# Reshaping a nanobody's interface with a LysR-family protein

The target is a LysR-family regulatory helix-turn-helix protein from an unclassified Variovorax, possibly only one domain of it.

Target sequence: MHQMNSMDMNLLAALDALLSTGSVSAAAERMHLSAPAMSHTLARIREALGDSVLVRAGRKLIPTPRAQAMREPLRRLMADALLLM

Starting nanobody, numbered sequentially along the chain: QVQLQESGGGLVQAGDSLRLSCAASGRTSGISVMGWFRQAPGKEREFVAASTGSAYYADSVKGRFTISRNNAKNTVYLQMNSLKPEDTAVYYCVALEFALGSSGDSGSSGKYWGQGTQVTVSS

Backbone model:
């Protein structure tokens, strides 16, 4: 069983929304979810990656070093999904 | 449930520019990727460009074509400069959707194609 099976394309799309907006509420709006549902989704992502992804810095959320490093690979993955799916 | 409509195709001479547009309508909230493919007569459909927050291009068009997106209008554009006869094709807009269920637990996906717009580049 591979770790990739716990992190499907739908969760990766949600991760992209979270990293692009830096806001649970904005990502929720983008994904047509309630804020509680997006918070649940973020918890699933955190568990799958073993990383906090976004952390509070004052009044805003910022990406962890690992999450920041994932931004461009994730965008490329989404582009490649267009070719493969 | 997502409809894509291309526009901007036409007949031009080699070296000219064209700008294609693709407007998405319907349930657009789950669209993660928009892009362009093309199909020349007698050839397989091939990737041209994708927009995911970053822009990606096929090698054959890199440096000549630019993809951009207006999120407020759910519209993607393809600016095609320095056109060559080899660029002659039907250009298709494509969108890839990854959606989550209302609880954030389940998901669905879909791929949608436009009707295509003809681009013809004469020598």
């Amino acid at each position: 069983m591979h770790q990739m099976n716990s992190m499907d394309m739908n969760l990766l799309a949600a991760l992209d929304a979270l990293l692009s907006t830096g806001s649970v509420s904005a990502a929720a709006e983008r994904m047509h979810l309630s804020a509680p549902a997006m918070s649940h989704t973020l918890a699933r992502i955190r568990e799958a990656l073993g990383d906090s992804v976004l952390v509070r810095a004052g009044r805003k959320l910022i990406p962890t070093p690992r999450a920041q490093a994932m931004r461009e690979p994730l965008r490329r993955l989404m582009a490649d999904a267009l070719l493969l799916m | 449930q997502v409809q894509l409509q291309e526009s901007g195709g036409g007949l031009v001479q080699a070296g000219d520019s064209l700008r294609l547009s693709c407007a998405a309508s319907g349930r657009t909230s789950g669209i993660s990727v928009m892009g362009w493919f093309r199909q020349a007569p007698g050839k397989e459909r091939e990737f041209v460009a994708a927009s995911t927050g970053s822009a990606y291009y096929a090698d054959s068009v890199k440096g000549r074509f630019t993809i951009s997106r207006n999120n407020a209008k759910n519209t993607v554009y393809l600016q095609m400069n320095s056109l060559k006869p080899e660029d002659t094709a039907v250009y298709y807009c494509v969108a890839l959707e990854f959606a989550l269920g209302s609880s954030g637990d389940s998901g669905s996906s879909g791929k949608y194609w436009g009707q295509g717009t003809q681009v013809t580049v004469s020598s």

Nothing here is measured in a laboratory: both the structures and the effect of each swap are computed predictions.

## Across the three binding loops

Round 1 introduces S32→V/Y56→F/S102→P, one swap in each of the binder's complementarity-determining regions (CDRs). S32 only grazes target A13 and M78, and S102 is similarly loose against target L33 and A37. Y56 lies against target R75, R76 and A79, with hydrogen bonds to E72 and the R76 backbone. Together, the swaps are expected to enhance affinity, and this design becomes the parent sequence, the one on which further swaps are made.

V32 now sits against target A13 and M78, F56 keeps the ring contacts without the hydrogen bonds, and P102 remains peripheral. Binder F98 loses contact with target A13. Valine may suit its nonpolar neighbours and proline may steady CDR3, but no single swap can be credited.

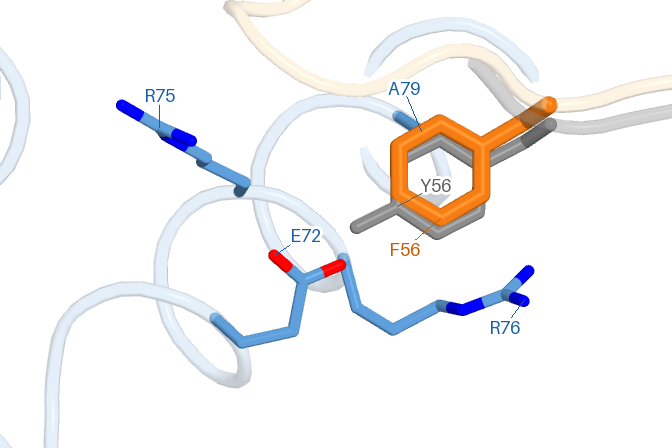
Binder Y56→F beside target E72, R75, R76 and A79, with the old side chain in gray, the new one in orange and target residues in blue. These views use one predicted model apiece and draw its polar contacts as dashes; the text counts only contacts that most of the models share.

Round 2 tests A99→R in CDR3, where the alanine's backbone forms a hydrogen bond with target N10. Affinity is expected to stay about the same, and the parent sequence is retained. Arginine makes the same backbone bond, while target A13 trades its contact with binder V32 for one with F98. An interaction made by the main chain probably has little to gain from a longer side chain.

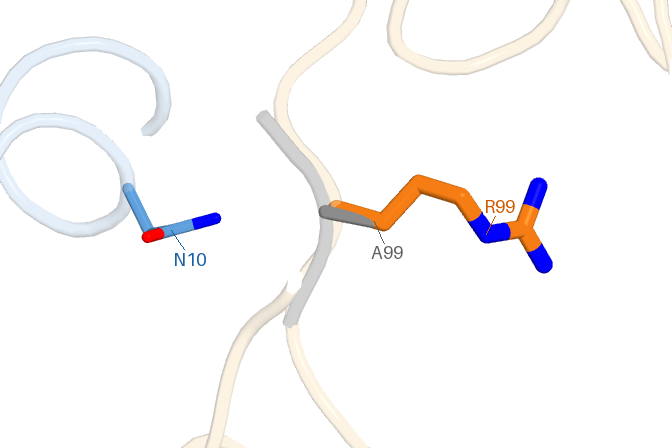
Binder A99→R next to target N10.

In round 3, E97→Q alters a CDR3 residue that has no lasting contact with the target. The swap is expected to enhance affinity and joins the parent sequence. Glutamine makes no stable contact either, so the contacts do not explain the gain. Removing a negative charge might affect the loop's conformation or longer-range electrostatics.

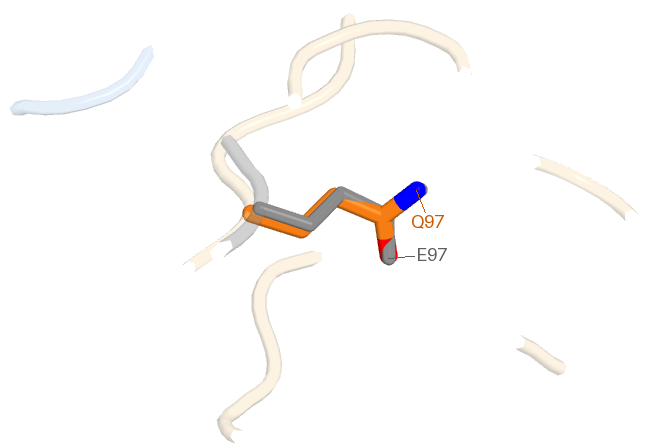
Binder E97→Q, with no target residue near enough to be drawn.

## The end of the target's C-terminal helix

Binder K111, in CDR3, forms hydrogen bonds with the backbone of target L82 and M85, and round 4 makes the swap K111→S. This is expected to reduce affinity, so lysine stays. Serine touches target M85 but makes neither bond, and binder L96 replaces F98 against M85. A long, positively charged side chain probably suits the exposed carbonyl groups at the end of this helix.

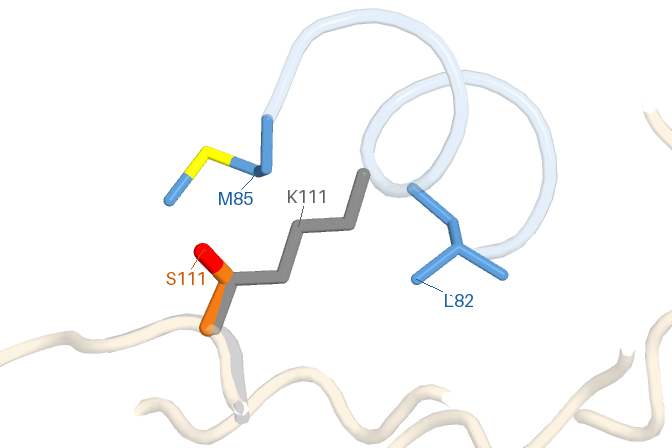
Binder K111→S with target L82 and M85.

Round 5 applies K111→G to the same lysine, with its bonds to target L82 and M85. Glycine is expected to reduce affinity greatly and is rejected. It only brushes target M85, which now meets binder V94, L96 and W113 instead of F98. Both replacements lose the hydrogen bonds; glycine may cost more because it also lacks serine's packing and loosens the backbone.

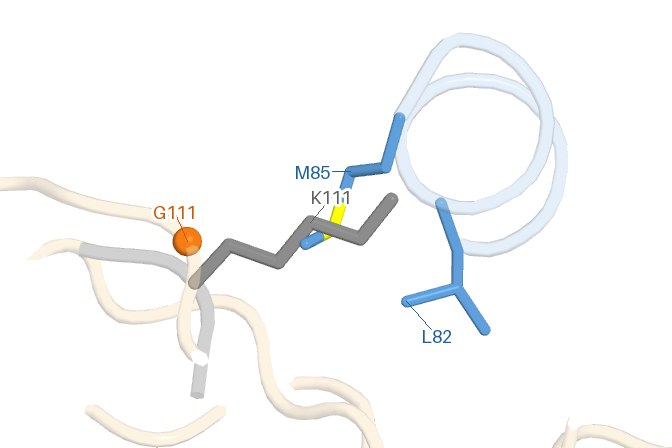
Binder K111→G with target L82 and M85.

## CDR2 and the surface around target R75

Round 6 places G53→L in CDR2, at a glycine that lightly touches target R75. The swap is expected to reduce affinity sharply, leaving the parent sequence unchanged. Leucine does rest against R75, but binder T52 loses its hydrogen bond to that residue's backbone, and binder S54 loses its packing there. The added bulk appears to displace useful neighbours.

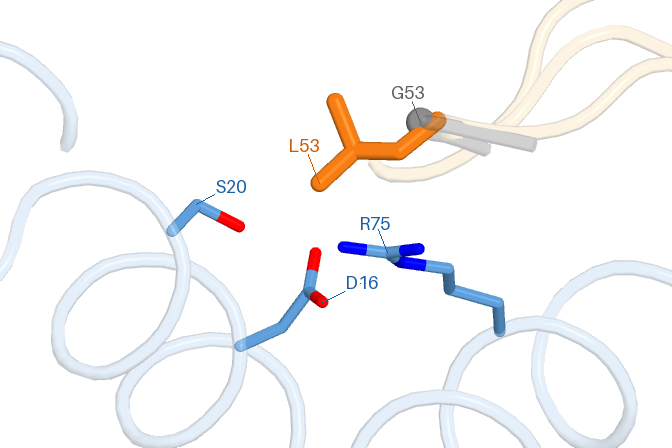
Binder G53→L among target D16, S20 and R75.

Round 7 combines F56→Y/A99→P/P102→S, restoring two starting residues and placing proline at a new site. In the parent sequence, F56 lies against target R75, R76 and A79, the A99 backbone bonds to target N10, and P102 skims target L33 and A37. The combination is expected to reduce affinity greatly, and none of it is kept.

Y56 recovers its bonds to target E72 and the R76 backbone, P99 keeps a backbone bond to N10, and S102 stays peripheral. Elsewhere in CDR3, G107 gains a bond to target N10, but L100 and G104 lose target T41, and D105 loses target H40. Moving the proline may reshape the loop unfavourably, although the effects of the three swaps cannot be separated.

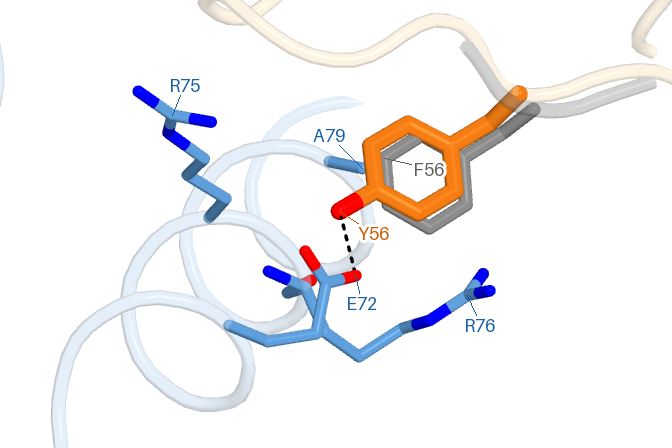
Binder F56→Y beside target E72, R75, R76 and A79.

## CDR3 and the target's nonpolar surface

Binder V94 sits at the base of CDR3 against target L82, and round 8 tests V94→M. Methionine is expected to reduce affinity severely, so valine is retained. The variant cannot be placed reliably on the target, which leaves its contacts unknown. One possibility is that the longer side chain does not fit a space suited to compact valine.

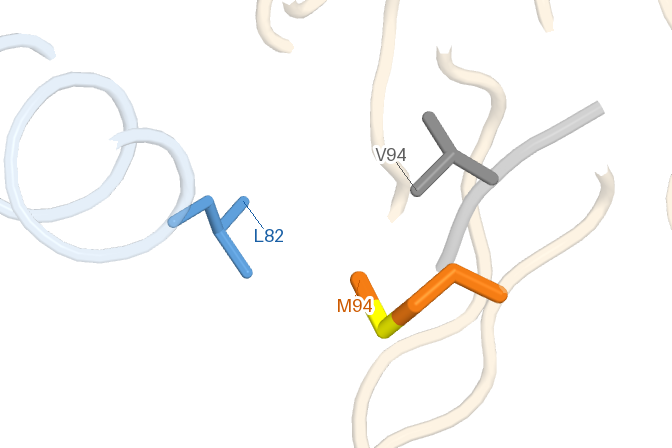
Binder V94→M next to target L82.

In round 9, P102→W replaces the binder proline that lightly touches target L33 and A37. This swap is expected to reduce affinity greatly and is discarded. Tryptophan reaches target T41, but contacts shift elsewhere: binder F98 leaves target N10 and replaces V32 against A13, while binder S29 leaves target M31. The large ring may be accommodated only by shifting the binder's fit.

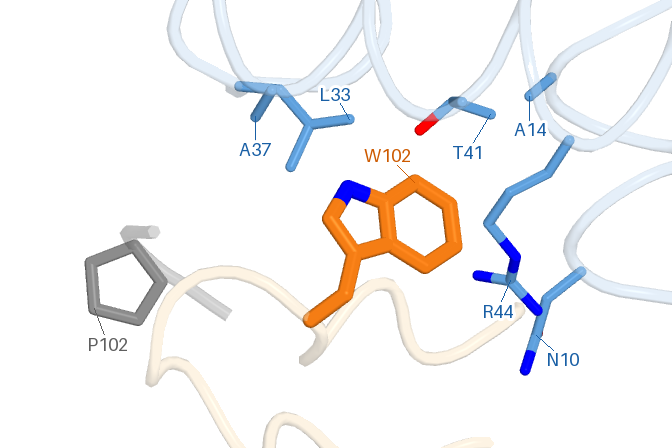
Binder P102→W, with the old binder laid onto the new pose, near target N10, A14, L33, A37, T41 and R44.

Round 10 turns to binder F98, which nestles against target M9, N10 and M85, with the swap F98→W. The change is expected to reduce affinity, and phenylalanine stays. Tryptophan spreads across target M9, N10, L12, A13, M78 and A81, but gives up M85, and binder L100 loses target T41. A broader footprint need not be a better fit, and this ring may push the adjoining loop out of place.

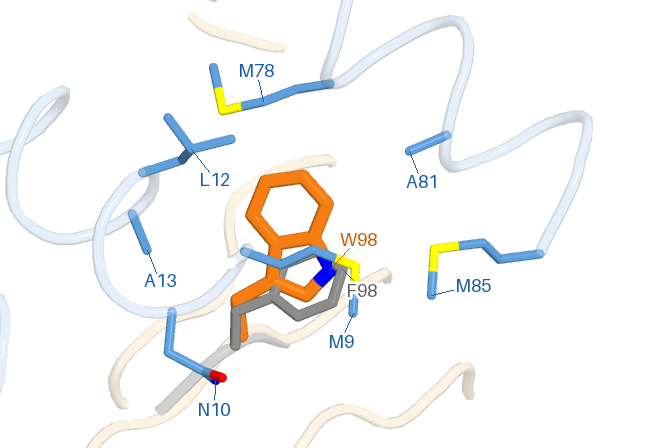
Binder F98→W among target M9, N10, L12, A13, M78, A81 and M85.

With F98→M, round 11 substitutes a flexible nonpolar chain for the ring facing target M9, N10 and M85. It is expected to reduce affinity greatly and is not carried forward. Methionine touches those same residues, so the identity of its partners does not explain the loss. A rigid, flat ring probably fills the space better, consistent with the smaller penalty for tryptophan.

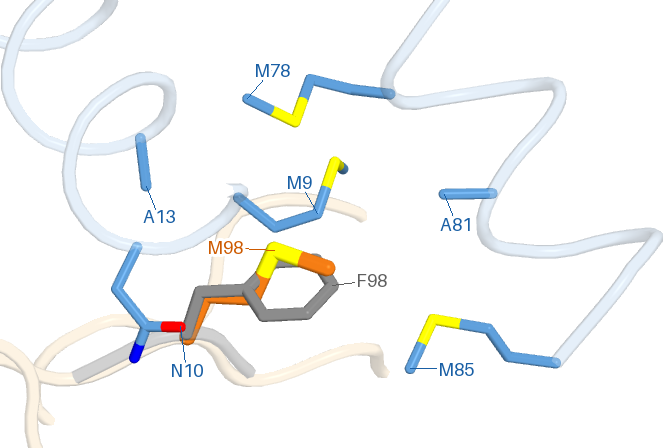
Binder F98→M among target M9, N10, A13, M78, A81 and M85.

Round 12 makes F98→K, putting a charged residue where the ring meets target M9, N10 and M85. Lysine is expected to reduce affinity steeply, and the parent sequence stands. No dependable structure of the complex emerges. Burying a charge among methionines is likely to be costly, and the three swaps together suggest a preference for an aromatic ring of phenylalanine's size.

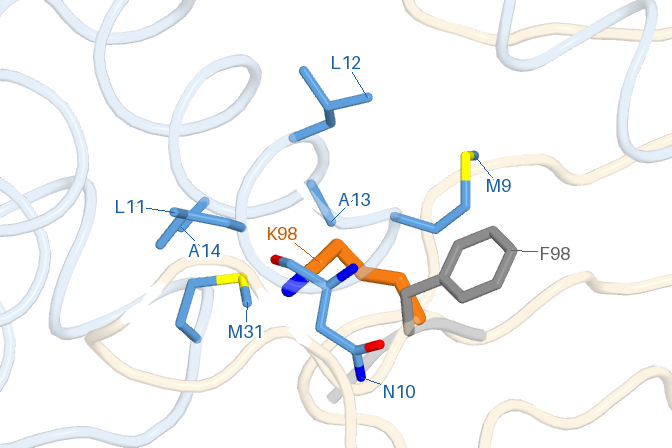
Binder F98→K, with the variant laid onto the earlier design's pose, near target M9, N10, L11, L12, A13, A14 and M31.

Binder L96 rests against target A81 and L82; round 13 tests L96→Q. This is expected to reduce affinity by a large margin, so leucine remains. Glutamine only grazes those residues, and farther along CDR3, D105 and S108 lose their hydrogen bonds to target H40 and N10, respectively. The polar amide seems a poor match for this nonpolar patch, and new packing elsewhere apparently fails to compensate.

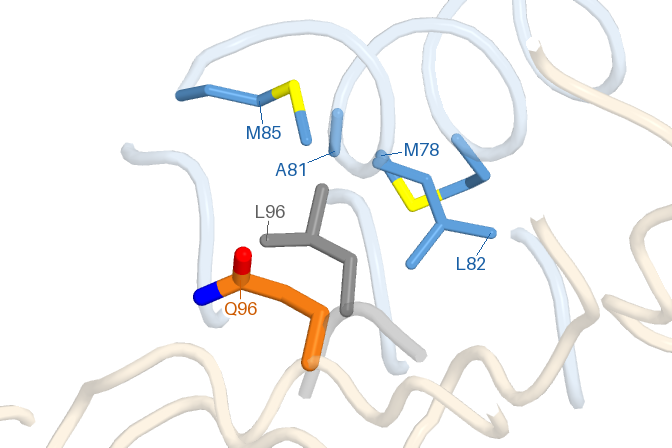
Binder L96→Q beside target M78, A81, L82 and M85.

## The polar contacts around the site

Round 14 returns to binder G53 and its faint contact with target R75, this time with G53→V. Valine is expected to reduce affinity greatly and is not adopted. It presses against R75, while binder T52 loses both its packing and its hydrogen bond there. Since leucine breaks the same bond, glycine probably provides the clearance or backbone shape that T52 needs.

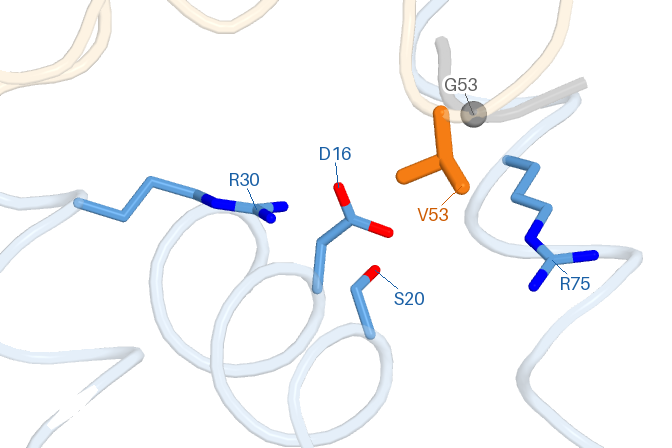
Binder G53→V among target D16, S20, R30 and R75.

In round 15, D105→Y changes a CDR3 aspartate that forms a hydrogen bond with target H40 and a salt bridge with R44. The swap is expected to reduce affinity sharply, and aspartate is kept. Tyrosine leans on R44 but makes neither polar interaction, and binder L100 loses target M31 and T41. A short, negatively charged side chain appears to complement this histidine and arginine better than a neutral ring does.

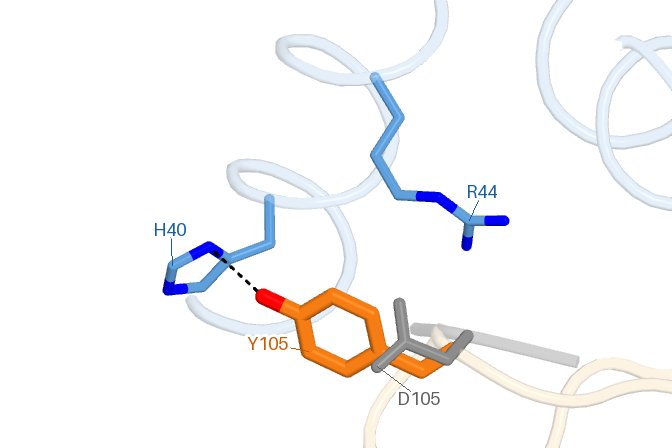
Binder D105→Y with target H40 and R44.

Round 16 tests S54→T in CDR2, where serine forms a hydrogen bond with target E72 and lies against R75. Threonine is expected to leave affinity essentially unchanged, so the parent sequence keeps serine. The new residue bonds to target R75 instead of E72. One polar contact may simply offset the other, suggesting that either small hydroxyl side chain serves here.

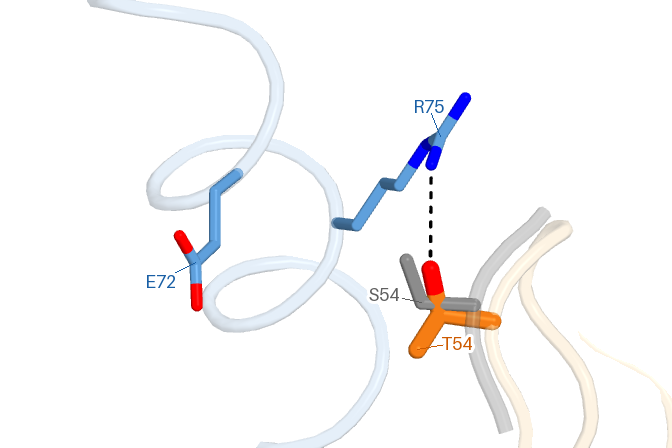
Binder S54→T with target E72 and R75.

Round 17 makes S29→G in CDR1, at a serine that sits against target M31 and H32. Glycine is expected to enhance affinity and is adopted. Its backbone forms a hydrogen bond with target H32, and neighbouring binder G30 gains a backbone-to-backbone bond with target R30. Binder D105 also gains a backbone bond to target R44. Glycine's conformational freedom may let CDR1 turn its main chain toward the target.

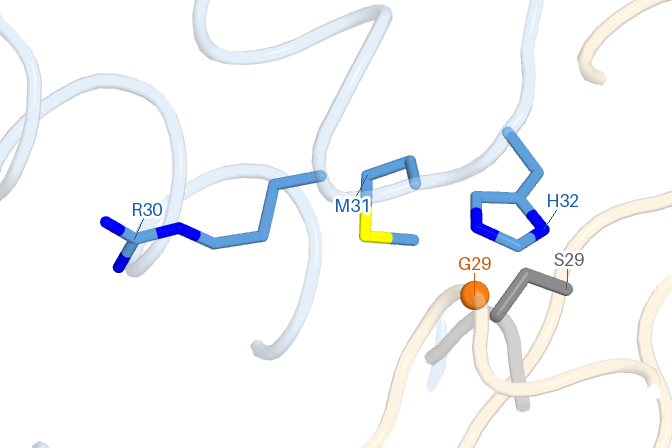
Binder S29→G beside target R30, M31 and H32.

## The interface as a whole

The best design carries S29→G/S32→V/Y56→F/E97→Q/S102→P. Relative to the starting nanobody, these swaps together are expected to enhance affinity greatly, and the interface is predicted with confidence.

Final sequence: QVQLQESGGGLVQAGDSLRLSCAASGRTGGIVVMGWFRQAPGKEREFVAASTGSAFYADSVKGRFTISRNNAKNTVYLQMNSLKPEDTAVYYCVALQFALGPSGDSGSSGKYWGQGTQVTVSS

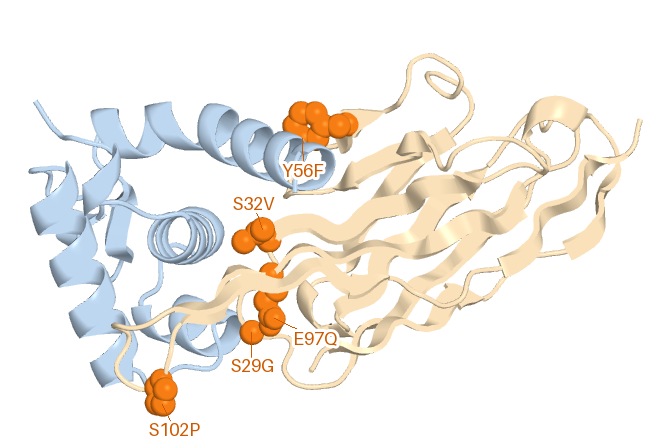
The whole final complex, with the target in pale blue, the binder in pale orange and the side chains that differ from the start as orange spheres.

The predictions favor a closely fitted nonpolar core. On the binder, this means compact V94 against target L82, aliphatic L96 against A81, L82 and M85, and the F98 ring against M9, N10, M78 and M85. Binder V33, F37 and F47 extend the packing over target L82 and L83, and binder L100 meets target N10, M31, L33 and T41, although no swap tests these four positions.

Around that core, the predictions favor specific polar partners: binder K111 for the backbone of target L82 and M85, acidic D105 for target H40 and R44, and serine or threonine at binder position 54 near target E72 and R75. Glycine is preferred at binder positions 29 and 53, where it appears to permit hydrogen bonds involving the main chain. Neutral Q97 is preferred to glutamate for reasons the contacts do not reveal, while V32, F56 and P102 are supported only as a group.

The changes to avoid in the binder are added bulk at 53 or 94, tryptophan at 102, a polar side chain at 96, a larger, flexible or charged substitute at 98, and loss of the charged groups at 105 and 111. Several such swaps add new contacts yet lower predicted affinity, so an added contact should be weighed against the hydrogen bonds and packing it displaces.